An arginine projects from a helix of nitrogen regulatory protein P-II, beside a hydrophobic patch and the open edge of a β-strand. This is the site addressed here by a 63-residue minibinder. All structures and outcomes are computed, with each effect resting on a model's assessment of the interface rather than on a measurement.

Target sequence: MAEFNEKQKKDASMIYNEITATVDVLAMKKVRLSLQKIGVPGISVFQVRGYGERKNFFRRGWMQQSNCVRVFAPEDQTDRIVNAIMDAAHSGMEGDGIIAVNPLSRFYNIRDKKRIDQ

Starting binder: DREFIAKLLAKLFDLDEEEVLEFINSDPTEEELQEFLRERNKDVEDIRVFDFDDDEIYLRVRF

That arginine, the target's Arg32, forms a salt bridge with the binder's Asp43. The binder's first helix lays Leu8 and Leu12 against the target's Met28 and Val45, while its second strand pairs with target residues 43 to 47. Each round edits the template, meaning the best design so far.

## Round 1: Lys11

Relative to the template, aspartate in place of Lys11 seems to strongly disfavor complex formation in the prediction. The binder's lysine rests against the target's Val25 and Leu26, whereas aspartate only grazes them and nearby Lys29. A short, charged side chain probably suits this greasy surface poorly. The template stays.

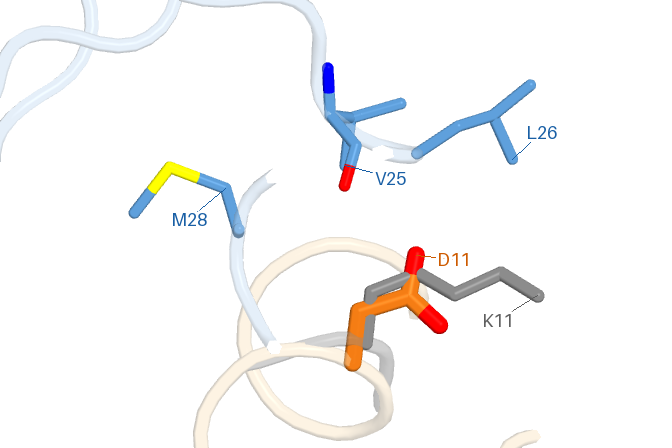
Aspartate in place of Lys11 near the target's Val25, Leu26 and Met28, with the old side chain gray, the new one orange and target residues blue. Dashes in these pictures mark polar contacts in a single prediction; the description keeps to bonds found in a majority of the models.

## Round 2: Asp43

For tyrosine in place of Asp43, the predicted binding verdict is strongly unfavorable. The binder's aspartate pairs with the target's Arg32 and makes a backbone hydrogen bond to Gln36. The variant cannot be placed reliably, so lost charge and added bulk are only possible causes. Asp43 remains.

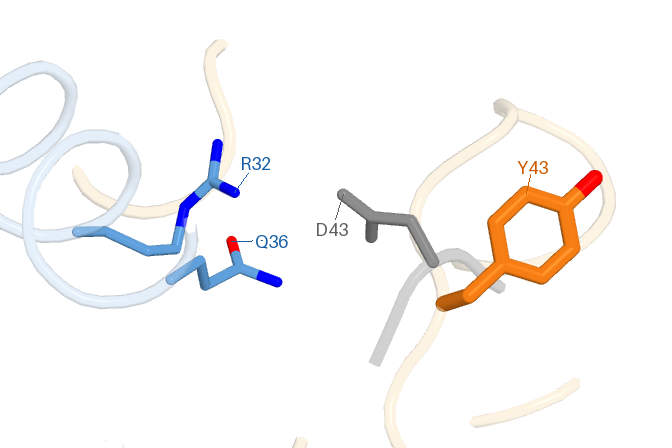
Tyrosine in place of Asp43, with the target's Arg32 and Gln36.

## Round 3: Lys11

Alanine in place of Lys11 leaves predicted binding about unchanged. Alanine keeps the contact with the target's Val25 but not Leu26, suggesting that lysine's charge is dispensable. The binder's Asp43 also loses its bonds to the target's Arg32 and Gln36, so these may not be essential in themselves. The edit is not adopted.

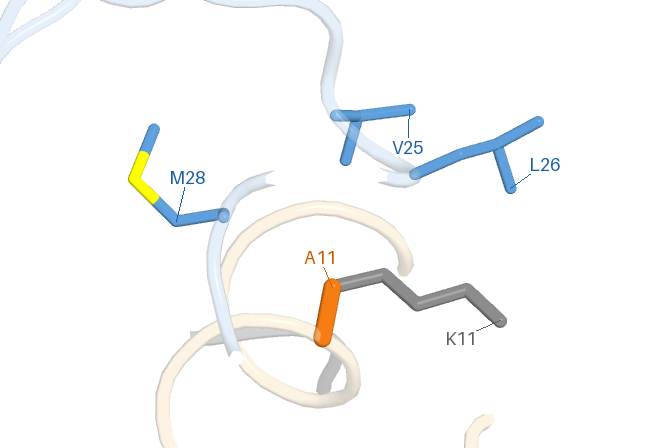
Alanine in place of Lys11, with the target's Val25, Leu26 and Met28.

## Round 4: Ile5, Val61 and Phe63

With leucine in place of Ile5 and isoleucine in place of both Val61 and Phe63, the binder's modelled hold is much looser. In the template, Ile5 just brushes the target's Gln47, Val61 pairs with Ile43, and Phe63 nestles among Arg32, Leu35, Gln36 and Pro41. No dependable complex emerges, and no single edit can be blamed. All are dropped.

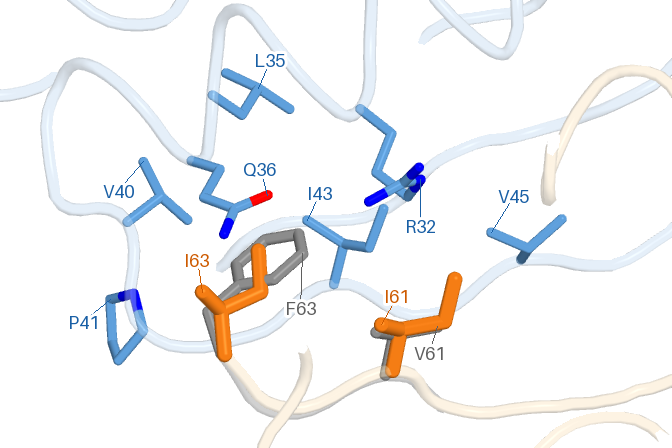
Isoleucine in place of Phe63 and Val61, with target residues including Arg32, Leu35, Pro41 and Ile43.

## Round 5: Tyr58

Phenylalanine in place of Tyr58 seems to leave modelled complex formation essentially unaffected. The ring still lies against the target's Ser44 and Phe46, but the hydrogen bond to Ser44 disappears. The hydroxyl apparently contributes little, and the template stands.

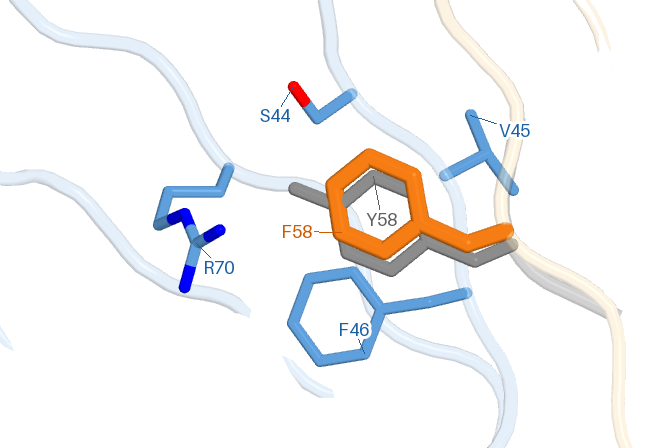
Phenylalanine in place of Tyr58, with the target's Ser44, Phe46 and Arg70.

## Round 6: Phe63

Looking at leucine in place of Phe63, the computed verdict is favorable. Leucine keeps the backbone hydrogen bond to the target's Pro41 and the contacts with Arg32, Leu35 and Gln36, while trading packing against Pro41, Gly42 and Ile43 for Val40. The binder's Val44 also settles against the target's Arg32. A smaller, flexible hydrophobe may fit this hollow better than a rigid ring. The edit joins the template.

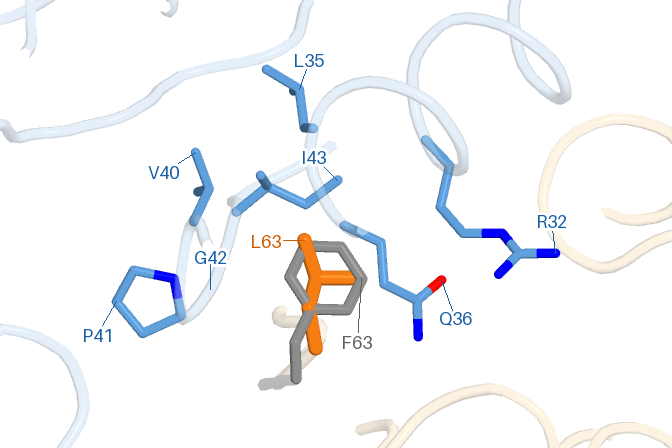
Leucine in place of Phe63, with target residues including Arg32, Leu35, Gln36 and Val40.

## Round 7: Lys11 and Arg60

Valine in place of Lys11, together with tyrosine in place of Arg60, strengthens predicted binding. The template's lysine now touches only the target's Val25, while valine also reaches Leu26. Tyrosine covers the target's Gly42 and Ile43, where arginine barely reached the strand. Both plausibly add nonpolar contact, though their shares cannot be separated. Both are carried forward.

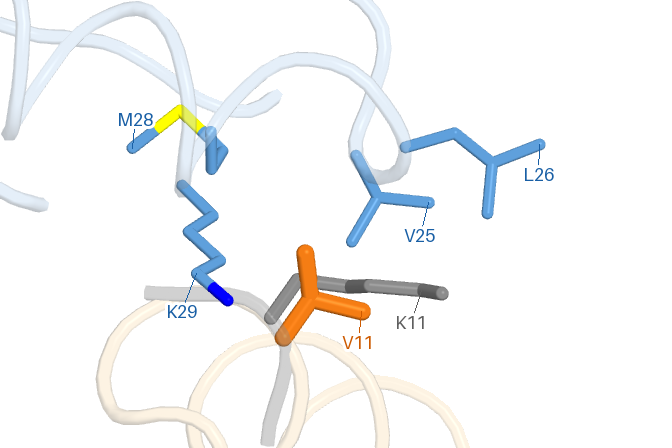
Valine in place of Lys11, with the target's Val25, Leu26, Met28 and Lys29.

## Round 8: Phe4, Lys7 and Tyr60

The edits are tyrosine in place of Phe4, phenylalanine in place of Lys7 and histidine in place of Tyr60, and the predicted hold is looser. Both new helix rings reach the target's Trp62, and Tyr4 exchanges a backbone hydrogen bond to Gln47 for a bond to Asn67. His60 leaves the target's Gly42 and Ile43 to bond with Ser44.

Meanwhile, the binder's Leu8 loses the target's Val45, and its Ile57 loses strand pairing with Gln47. New contacts at the rim may come at the center's expense. None of the edits is kept.

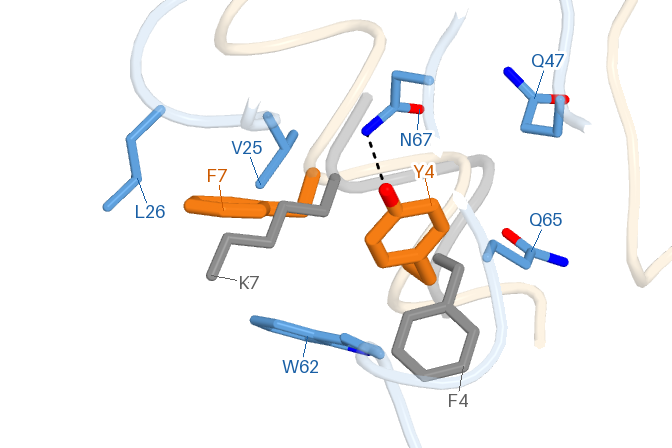
Tyrosine in place of Phe4 and phenylalanine in place of Lys7, with target residues including Val25, Trp62 and Asn67.

## Round 9: Glu56, Ile57 and Tyr58

Alanine in place of Glu56, valine in place of Ile57 and glutamate in place of Tyr58 together seem to favor complex formation in the model. Ala56 touches the target's Gln47, where glutamate had no steady partner. Val57 keeps the strand pairing and swaps packing against Gln47 for another hydrogen bond. Glu58 retains the target's Phe46, giving up tyrosine's contact with Ser44 and its bond in this template to Arg70.

The binder's Phe4 also gains the target's Gln47 and Asn67. A closer fit around Gln47 may explain the result, and all three edits enter the template.

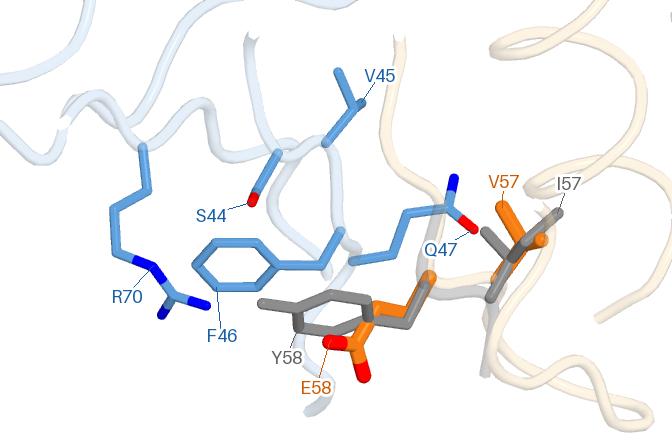
Glutamate in place of Tyr58 and valine in place of Ile57, with target residues including Phe46, Gln47 and Arg70.

## Round 10: Leu59 and Tyr60

For asparagine in place of Leu59 with methionine in place of Tyr60, the predicted verdict is strongly unfavorable. The template's Leu59 pairs with the target's Val45, and its Tyr60 covers Gly42 and Ile43. The variant has no trustworthy placement. Asparagine, polar and a poor strand former, might unsettle the pairing, but methionine could also contribute. Both are discarded.

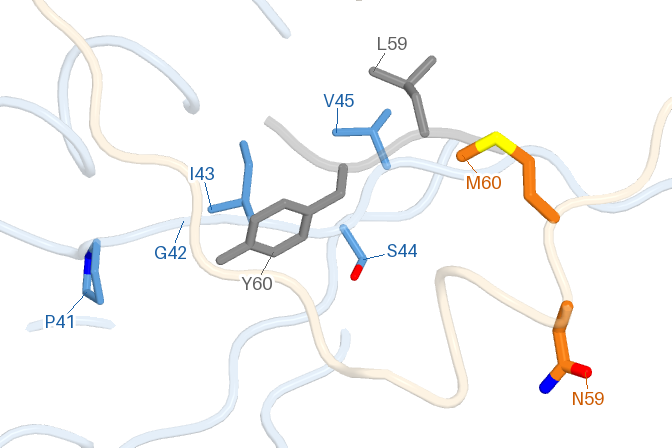
Methionine in place of Tyr60 and asparagine in place of Leu59, laid onto the earlier design's pose beside target residues Pro41 to Val45.

## Round 11: Val44

Glutamine in place of Val44 weakens predicted binding. The binder's valine leans on the target's Arg32, while glutamine finds no lasting contact. The binder's Glu45 gains a salt bridge to that arginine, but its Asp43 loses the target's Gln36 and its Val61 stops packing against Ile43. The new charge pair apparently cannot replace a snug fit, so valine stays.

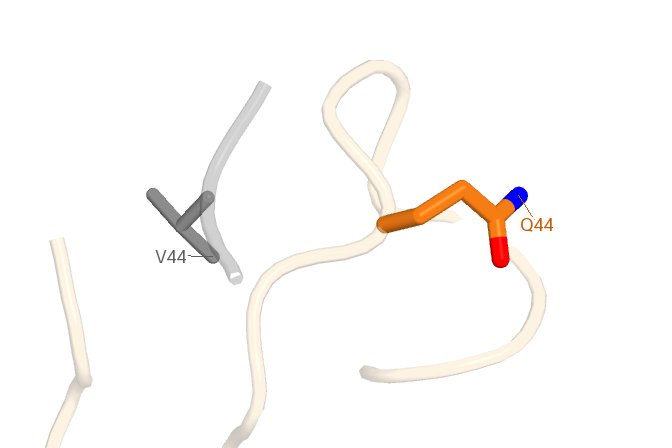
Glutamine in place of Val44, with the old binder laid onto the new pose and no target residue close enough to draw.

## Round 12: Asp43

With proline in place of Asp43, the computed hold is far looser. Proline cannot form the salt bridge to the target's Arg32 and scarcely reaches Gln36. The binder's helix contacts shift too, with Phe4 moving toward the target's Val48 and Arg49 and Lys7 leaving Val25. Since round 3 tolerates losing the bridge, altered loop shape may matter as well as charge. The template is retained.

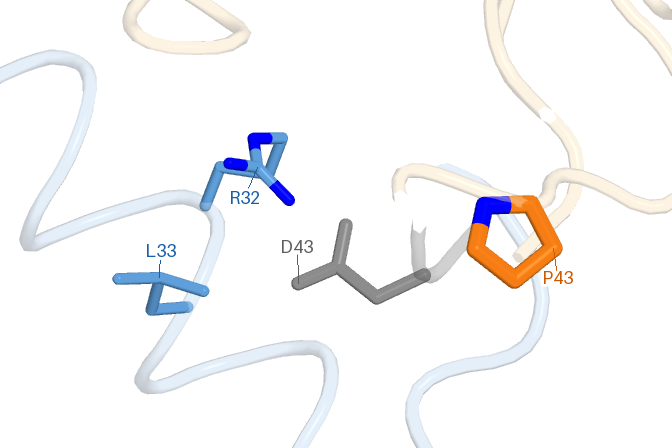
Proline in place of Asp43, with the target's Arg32 and Leu33.

## Round 13: Phe4, Ile5 and Leu59

Glutamate in place of Phe4, threonine in place of Ile5 and isoleucine in place of Leu59 seem to leave predicted complex formation unaffected. Glu4 keeps the backbone hydrogen bond to the target's Gln47 but, of the ring's packing partners, only Gln65. Thr5 turns a faint contact with Gln47 into a hydrogen bond, and Ile59 adds packing to its pairing with the target's Val45. Gains and losses may cancel, and nothing is carried forward.

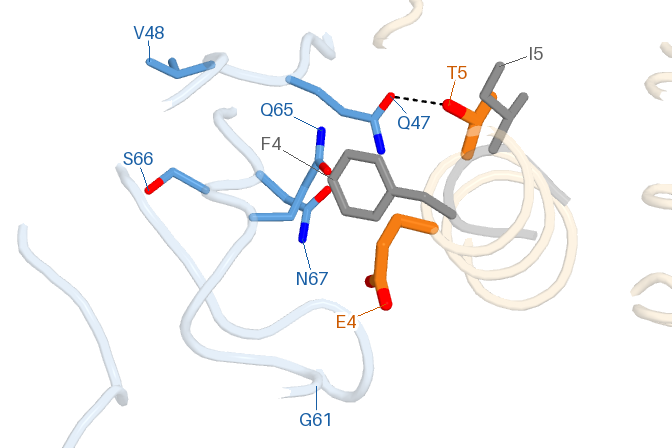
Glutamate in place of Phe4 and threonine in place of Ile5, with target residues including Gln47, Gln65 and Asn67.

## Round 14: Phe4 and Leu59

Looking at glutamate in place of Phe4 with valine in place of Leu59, the modelled verdict is neutral. Both positions keep their backbone bonds, to the target's Gln47 and Val45 respectively, although the ring's packing is gone. The binder's Val11 shifts from the target's Val25 to Met28 and Lys29. Position 4 appears not to need an aromatic residue. The template is unchanged.

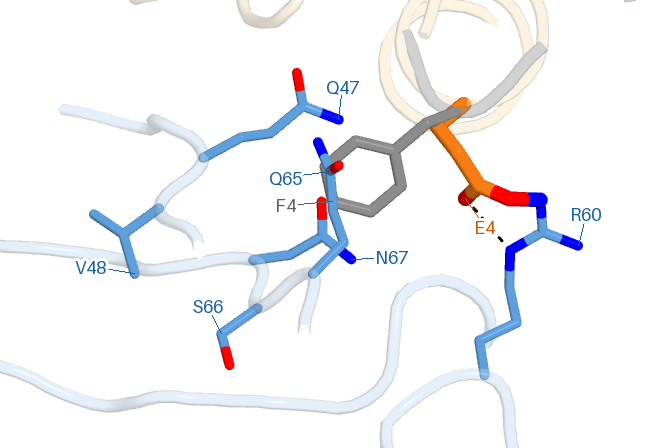
Glutamate in place of Phe4, with target residues including Gln47, Gln65 and Asn67.

## Round 15: Leu8

Isoleucine in place of Leu8 greatly weakens predicted binding. Leucine touches the target's Val25, Met28, Val45, Gln47 and Asn67. Isoleucine misses Met28 and Val45, and the binder's Phe4 loses Gln47 and Asn67. Branching closer to the backbone probably keeps it from filling the hydrophobic patch, so shape counts even between isomers. Leucine stays.

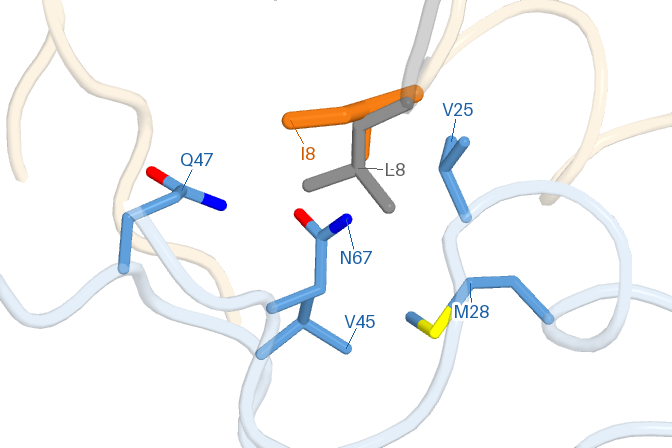
Isoleucine in place of Leu8, with the target's Val25, Met28, Val45, Gln47 and Asn67.

## Round 16: Phe4 and Leu8

With leucine in place of Phe4 and lysine in place of Leu8, the expected hold is much looser. Both original residues touch the target's Gln47 and Asn67, but the variant yields no credible arrangement. Given the earlier tolerance at position 4, a charge facing the hydrophobic patch is the likelier cause, though it is not tested alone. Neither edit is kept.

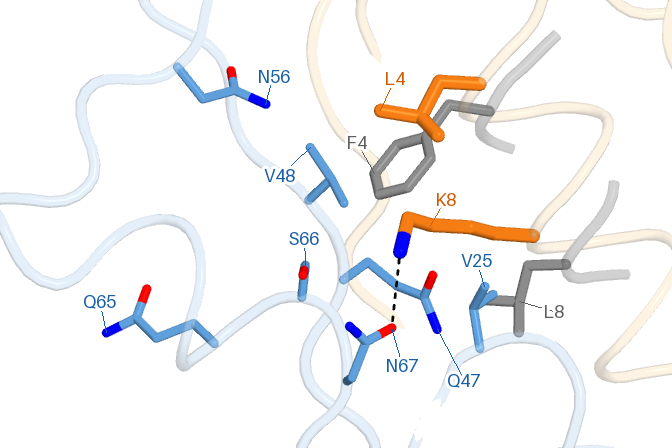
Lysine in place of Leu8 and leucine in place of Phe4, with target residues including Val25, Gln47 and Asn67.

## Round 17: Val57

Alanine in place of Val57 seems to strongly disfavor complex formation in the prediction. The binder's valine bonds to the target's Gln47 through its backbone, which alanine could also do, yet no reliable complex results. The contacts do not explain this. Valine and the earlier isoleucine both favor strands, so alanine may leave the binder's strand less well supported. Valine remains.

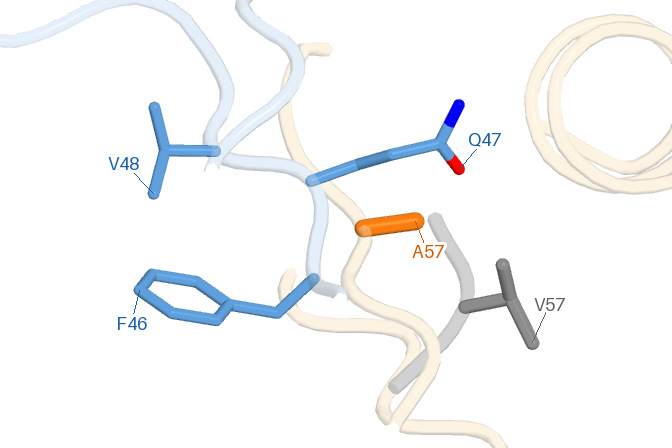
Alanine in place of Val57, laid onto the earlier design's pose beside the target's Phe46, Gln47 and Val48.

## What this target wants

The best design is the round 9 template, carrying Val11, Ala56, Val57, Glu58, Tyr60 and Leu63. Its interface is modelled with confidence, and its predicted binding is far better than the starting binder's.

Final binder: DREFIAKLLAVLFDLDEEEVLEFINSDPTEEELQEFLRERNKDVEDIRVFDFDDDAVELYVRL

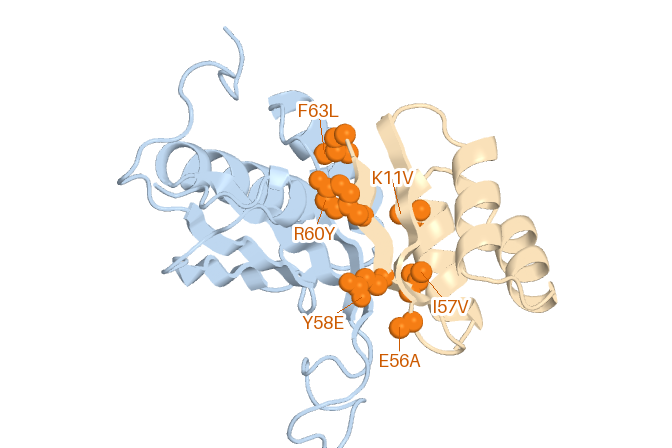
The whole final complex, with the target pale blue, the binder pale orange and side chains that differ from the start as orange spheres.

The predictions favor a binder strand that pairs with the target's Ile43, Val45 and Gln47, using hydrophobic, strand-compatible residues at binder positions 61, 59 and 57. On the binder's helix, they favor leucine at 8 to reach the target's Met28 and Val45, alongside the unvaried Leu12. Binder Val11 and Tyr60 are favored as a pair, while positions 4 and 58 appear more forgiving. Around the target's Arg32, the preferred binder residues are aspartate at 43, valine at 44 and leucine at 63.

In the binder, the predictions argue against aspartate at 11, isoleucine at 8, tyrosine or proline at 43, glutamine at 44 and alanine at 57. Less certainly, they discourage lysine at 8, asparagine at 59 and added bulk on the helix that disturbs the central strand pairing.